# Side-chain swaps in an antibody Fv against Candida albicans cyclin-4

The target was the cyclin N-terminal domain of G2/mitotic-specific cyclin-4 from Candida albicans.

Target sequence: EIFNYLHELENKFTPDPNYMDFQDDLKWEMRAVLIDWVVQVHARFNLFSETLYLTVNYIDRFLSKRRVSLSRFQLVGAVALFIAAKYEEINCPTVQEIAYMADNAYSIDEFLKAERFMIDVLEFDL

Starting Fv: VH: QVQLQESGPGLVKPSQTLSLTCSFSGFGASIRTSNVGWIRQPSGKGLEWLAYISAFLTIRYNPSLKSRLTISKDTSKNQVSLKITSVTAADTAVYFCARADFRVFDYWGQGTLVTVSS VL: DIQMTQSTSSLSASVGDRVTITCRASQRINKRLAWYQQKPGKAVKLLIYYASSLQSGVPSRFSGSGSGTDYTLTISSLQQEDFATYFCQQYEEFPLTFGQGTKLEIK

Co-folded model of the target and the binder:
Amino acid sequence: EIFNYLHELENKFTPDPNYMDFQDDLKWEMRAVLIDWVVQVHARFNLFSETLYLTVNYIDRFLSKRRVSLSRFQLVGAVALFIAAKYEEINCPTVQEIAYMADNAYSIDEFLKAERFMIDVLEFDL
Amino acid sequence: QVQLQESGPGLVKPSQTLSLTCSFSGFGASIRTSNVGWIRQPSGKGLEWLAYISAFLTIRYNPSLKSRLTISKDTSKNQVSLKITSVTAADTAVYFCARADFRVFDYWGQGTLVTVSS
Amino acid sequence: DIQMTQSTSSLSASVGDRVTITCRASQRINKRLAWYQQKPGKAVKLLIYYASSLQSGVPSRFSGSGSGTDYTLTISSLQQEDFATYFCQQYEEFPLTFGQGTKLEIK
């Protein structure tokens, strides 16, 4: 019984392996582009490896649950990194620093609203 | 191998709109996943960055040309275009398109000369 | 805006020489600097990115160094095919800006 409960928890936090089939504007090749960008931002701020793993997990879990336009796709990556860094890092990058790495394509207000939305979608127990 | 080729009018009269096209071809060449920039070089002078469009459709323009520039992608034709309005002789240059990896231009076209003359 | 300065517009050198080309930024650019080679009739070629990382397919005689505002491109043993114009470019922030170029000529 406990093994069934643990398995159910794993499934709840495991991304849908085929989630791109349901995305209107995204393909697997765009995920590779986003992850490459996230790796560059991660290196820029000299973050822990754990932060990168969490970021990728958050991106995949979010995209499994919500459709995202290509123009907002980078915001998903940026917000996932920000959330992961706040959990794992002593010296988290500021929202301004992360927005700069996204070419200021999103306002600080859009960023913070998207953060609250992602926290809700991923059902984080903060 | 990614290949880029610029196409343009050659000669444009002052005050007209200059339209340029960058065609992507070759194995793995997709504008959908690519960042693309436009750079120009007046004869005997240095390189000037004009415009950038990311794989995520974020657009940036050189502020020295203000609002005269428009960059866009046409994924059905695997092309990127650049328009420059109200041209003058100062816009006479060789125009390059280039693919970027995080704002670094790793593959360039051969360039196309545009002359602005009455 | 970040201005990039290549104070030397032209250099003369002989095959086999060690050549150093300099580039200075108007503010710190955190090693976000690229070097390009331009020859007449040829596509512009990326040589170096992130100040010191060698682009795939570029000969190992090319190297880059620098930090903060001061950057250099070095050719350790100049070859005949290396006579060209060299540009630096910063990519720390938009607008992306290039140095004026340094033409390397045969002596």

The site spanned helical target residues E29, A32, V33, L34, D36, W37, Q40, V41, R44, F73, Q74, Y100 and M101, plus loop residues D103, N104 and A105. Binder residues are marked HC (heavy chain) or LC (light chain) and numbered sequentially along each chain. Every structure and effect described here was computed rather than measured.

## Trial 1: HC R60→H / LC F94→R

Predicted binding for HC R60→H / LC F94→R was on par with the starting Fv, which remained the working design. The HC histidine kept a hydrogen bond to the backbone of target D103 but lost that to N104. The LC arginine replaced packing on target D103 with a salt bridge and a backbone hydrogen bond, possibly offsetting the loss.

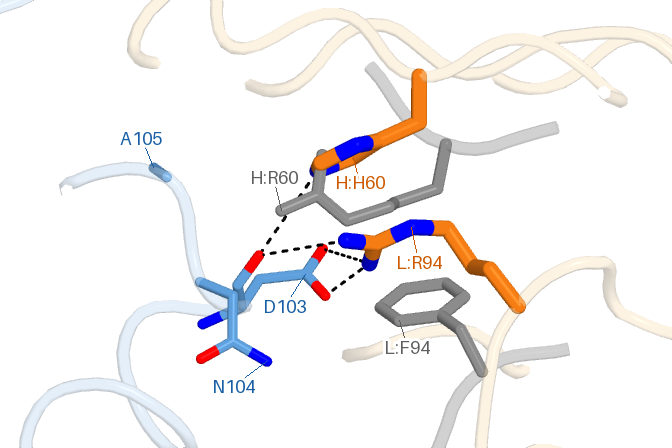
HC R60→H / LC F94→R (old side chains gray, new orange) beside target D103, N104 and A105 (blue). Each close-up shows one of several predicted models, with close polar atoms joined by dashes; the text goes by what most predictions agree on, which may be fewer bonds.

## Trial 2: HC L57→G / HC T58→V

HC L57→G / HC T58→V made the modelled binder weaker than the working design. Glycine gave up leucine's contact with target L70, while valine rested on target A105 as threonine had. Lost packing or a floppier CDR-H2 could explain the drop, although neither swap was isolated.

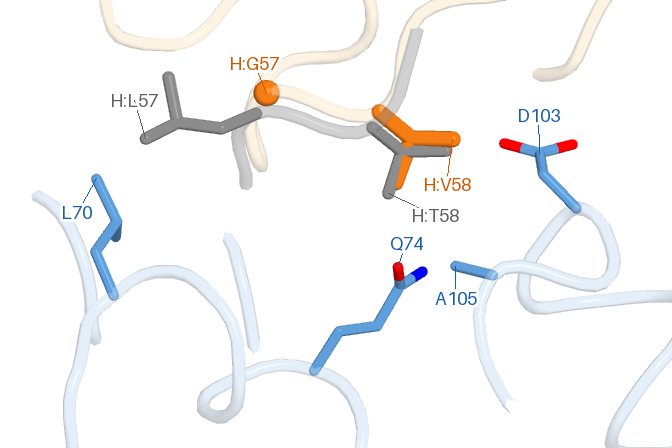
HC L57→G / HC T58→V with target L70, Q74, D103 and A105.

## Trial 3: HC R60→N / LC F94→S

The HC R60→N / LC F94→S variant was expected to keep about the same affinity and was not adopted. Asparagine lay against target D103 without arginine's backbone hydrogen bonds, and the LC position traded packing on D103 for a main-chain bond to target Y100. A new hydrogen bond from HC Y52 to target D103 may have compensated.

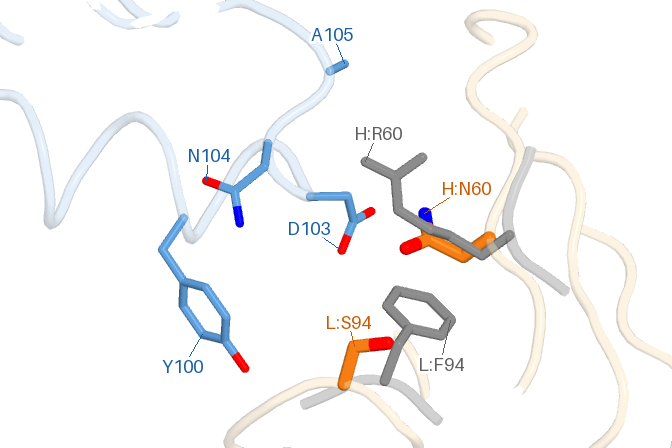
HC R60→N / LC F94→S near target Y100, D103, N104 and A105.

## Trial 4: HC T58→V / HC F102→H

Taking on HC T58→V / HC F102→H resulted in weaker predicted binding. Valine still touched target A105. Histidine left phenylalanine's partner, target M101, and hydrogen-bonded to D36 and Q40, while HC D101 ended up near the like-charged target D36. The polar bonds may not have repaid that repulsion and the lost hydrophobic contact.

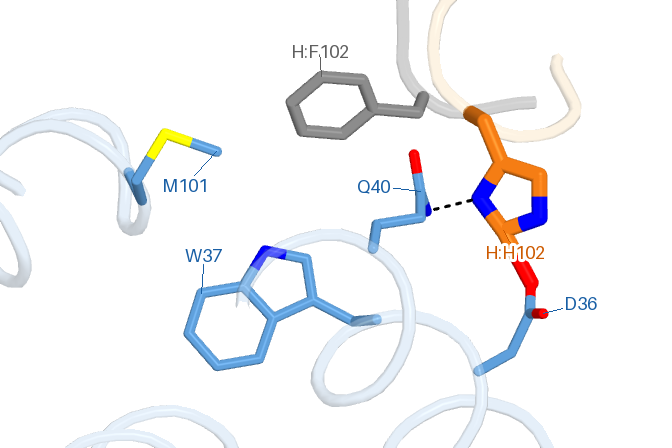
HC F102→H among target D36, W37, Q40 and M101.

## Trial 5: HC T33→M / HC F102→S

The HC T33→M / HC F102→S variant lost computed affinity. Methionine retained threonine's contact with target V33 but not E29, and serine only grazed target Q40 and M101. Serine was probably too small and polar to replace the ring, though the methionine may have contributed.

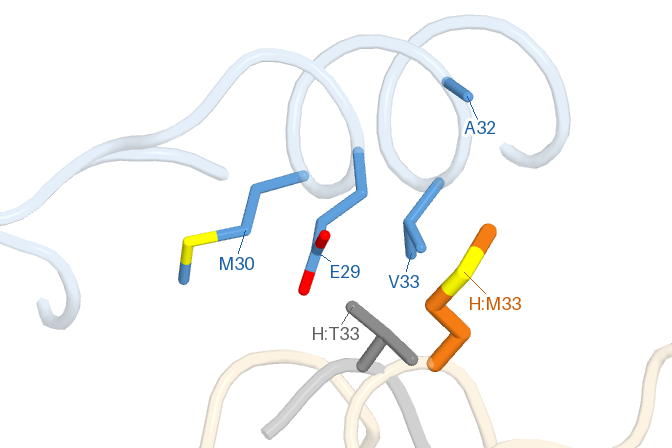
HC T33→M beside target E29, M30, A32 and V33.

## Trial 6: HC T58→K / HC R103→F

The predicted consequence of HC T58→K / HC R103→F was a slight loss of binding. Lysine stayed on target A105 and added hydrogen bonds to Q74 and Y106. Phenylalanine lay against target Y100 and D103 but could not reproduce arginine's salt bridge to D103, a loss the new contacts may have cushioned.

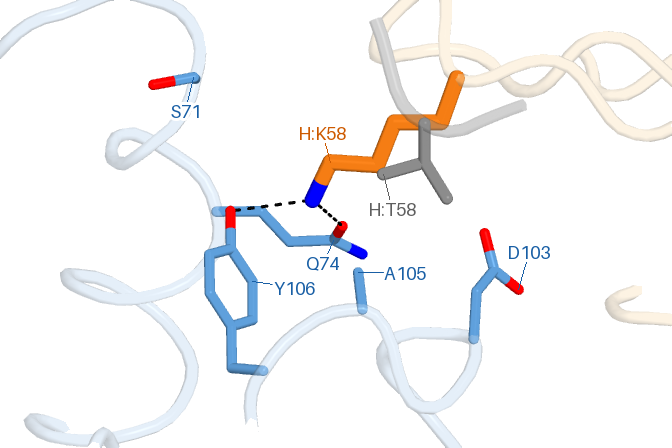
HC T58→K with target S71, Q74, D103, A105 and Y106.

## Trial 7: HC F102→M

With HC F102→M, predicted binding was stronger, and this became the working design. Where phenylalanine had engaged only target M101, methionine also reached W37 and Q40. Its flexible, nonpolar chain apparently fitted this patch better in this background.

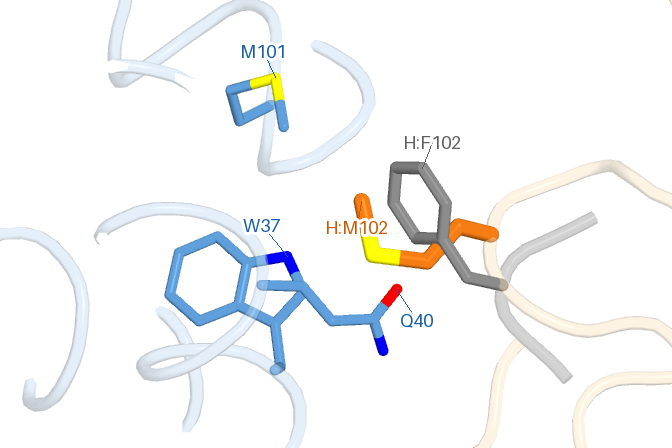
HC F102→M against target W37, Q40 and M101.

## Trial 8: HC T33→N / LC R32→K

HC T33→N / LC R32→K left modelled binding about equal to the working design's and was not kept. Asparagine merely brushed target V33, where threonine had packed against E29 and V33. Lysine, like arginine, lay on target Y100 with its positive charge near target R44, so that mismatch persisted.

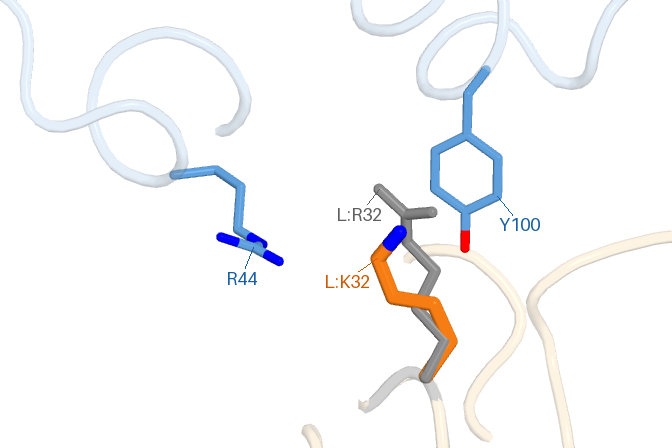
LC R32→K near target R44 and Y100, with the old binder overlaid on the new pose.

## Trial 9: HC T33→H / HC T58→V

The HC T33→H / HC T58→V variant was predicted to gain slightly in affinity, and both swaps were carried forward. Histidine kept target V33, exchanged E29 for A32 and hydrogen-bonded to D36, while valine remained on target A105. HC F56 also shifted from target M30 to W37. The contacts suggested histidine as the contributor, but neither swap was tested alone.

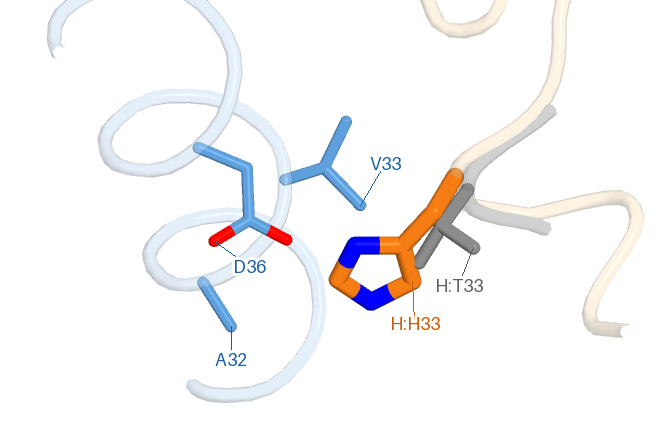
HC T33→H beside target A32, V33 and D36, with the old binder overlaid on the new pose.

## Trial 10: HC H33→T / LC F94→L

Introducing HC H33→T / LC F94→L resulted in a computed loss of binding. Threonine returned to target E29 and V33, giving up A32 and the D36 hydrogen bond. Leucine lost even phenylalanine's faint contact with target D103, and HC Y52 stopped packing there too. Either swap could have been responsible.

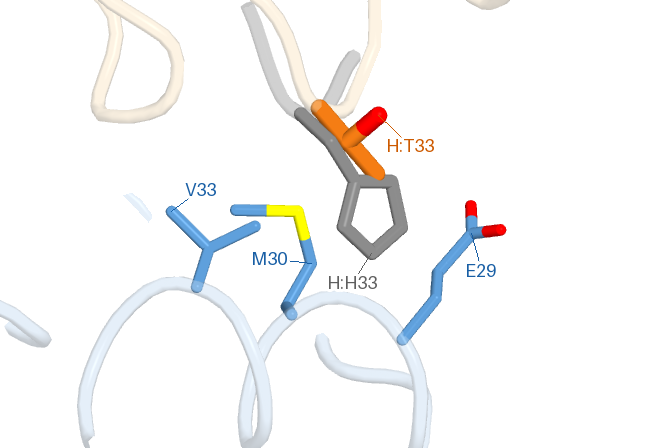
HC H33→T with target E29, M30 and V33, the old binder overlaid on the new pose.

## Trial 11: HC M102→L / HC R103→S

The HC M102→L / HC R103→S variant lost a great deal of predicted affinity. Leucine kept target M101 but touched Y100 instead of Q40. Arginine had packed against target Y100, bonded to its backbone and paired with D103, whereas serine scarcely reached D103. The salt bridge from HC D101 to target R44 also vanished. Losing these charge pairs probably mattered, although leucine's share was unresolved.

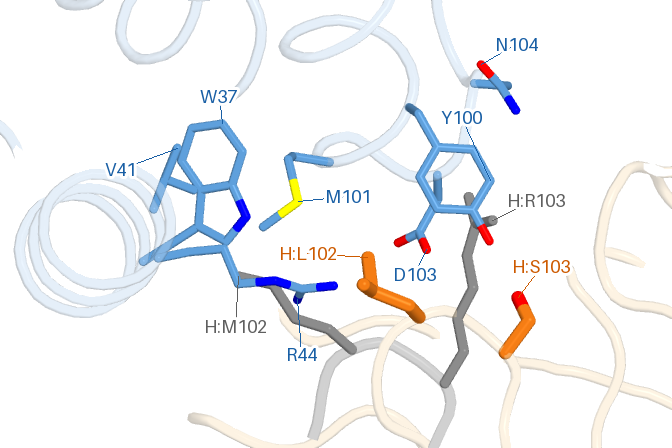
HC M102→L / HC R103→S among target W37, V41, R44, Y100, M101, D103 and N104.

## Trial 12: HC R32→L / HC M102→F

For HC R32→L / HC M102→F, the modelled consequence was a gain in binding, and both entered the working design. Leucine covered target E29 and V33 as arginine had. Phenylalanine kept methionine's contacts with target Q40 and M101 and added W37, V41 and R44, a much broader footprint than in the starting Fv. The swaps around it may have seated the ring differently, but leucine could also have helped directly against the nonpolar target V33.

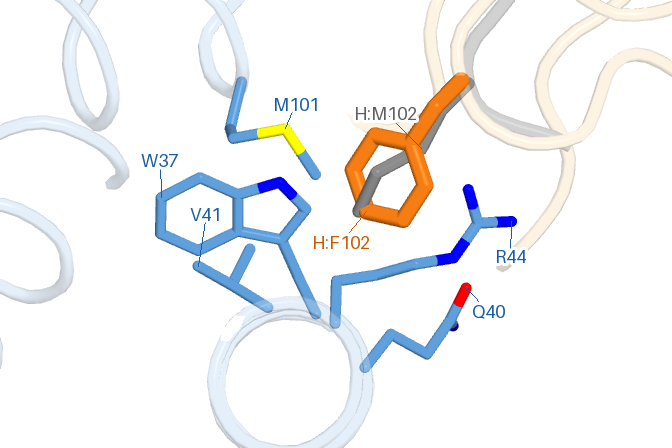
HC M102→F with target W37, Q40, V41, R44 and M101.

## Trial 13: HC H33→S

Predicted binding for HC H33→S was level with the working design, so histidine stayed. It had packed against target A32 and V33, by now without the D36 hydrogen bond, while serine only skimmed V33 and D36. The ring seemed dispensable in this background.

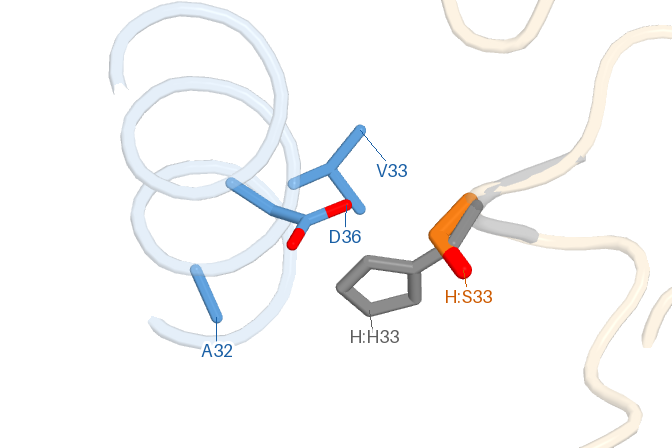
HC H33→S beside target A32, V33 and D36.

## Trial 14: LC E92→Y

LC E92→Y left the binder about equally strong in the prediction and was not adopted. Glutamate and tyrosine each made only glancing contact with target Y100, suggesting a peripheral position where neither charge nor bulk counted for much.

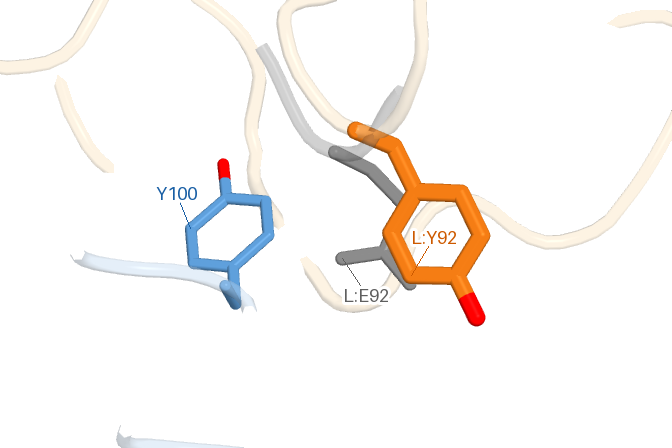
LC E92→Y next to target Y100.

## The final design and what the predictions favored

The best design came from trial 12, with far better predicted binding than the start. Its net swaps were HC R32→L / HC T33→H / HC T58→V, since HC 102 had returned to phenylalanine.

Final Fv: VH: QVQLQESGPGLVKPSQTLSLTCSFSGFGASILHSNVGWIRQPSGKGLEWLAYISAFLVIRYNPSLKSRLTISKDTSKNQVSLKITSVTAADTAVYFCARADFRVFDYWGQGTLVTVSS VL: DIQMTQSTSSLSASVGDRVTITCRASQRINKRLAWYQQKPGKAVKLLIYYASSLQSGVPSRFSGSGSGTDYTLTISSLQQEDFATYFCQQYEEFPLTFGQGTKLEIK

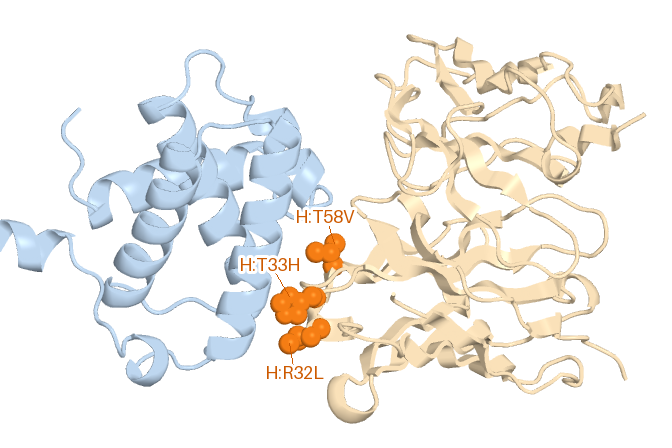
The final complex, with the target pale blue, the binder pale orange and side chains differing from the start as orange spheres.

On the target's helices, the predictions favored large nonpolar side chains. HC F56, never swapped, covered target V33, L34, W37, F73 and Q74. HC 102 suited methionine or phenylalanine, depending on background, against target W37, Q40 and M101. HC L32 and HC H33 both met target V33, although serine served about as well at HC 33.

Around target D103, the predictions favored hydrogen-bond donors and positive charge. HC R103 supplied the salt bridge, supported by HC Y52 and the more replaceable HC R60. Elsewhere, HC D101 paired with target R44, and the light chain played a smaller part at target Y100.

The changes to avoid, each inferred from paired swaps, were polar residues at HC 102, glycine at HC 57 and removal of the arginine at HC 103.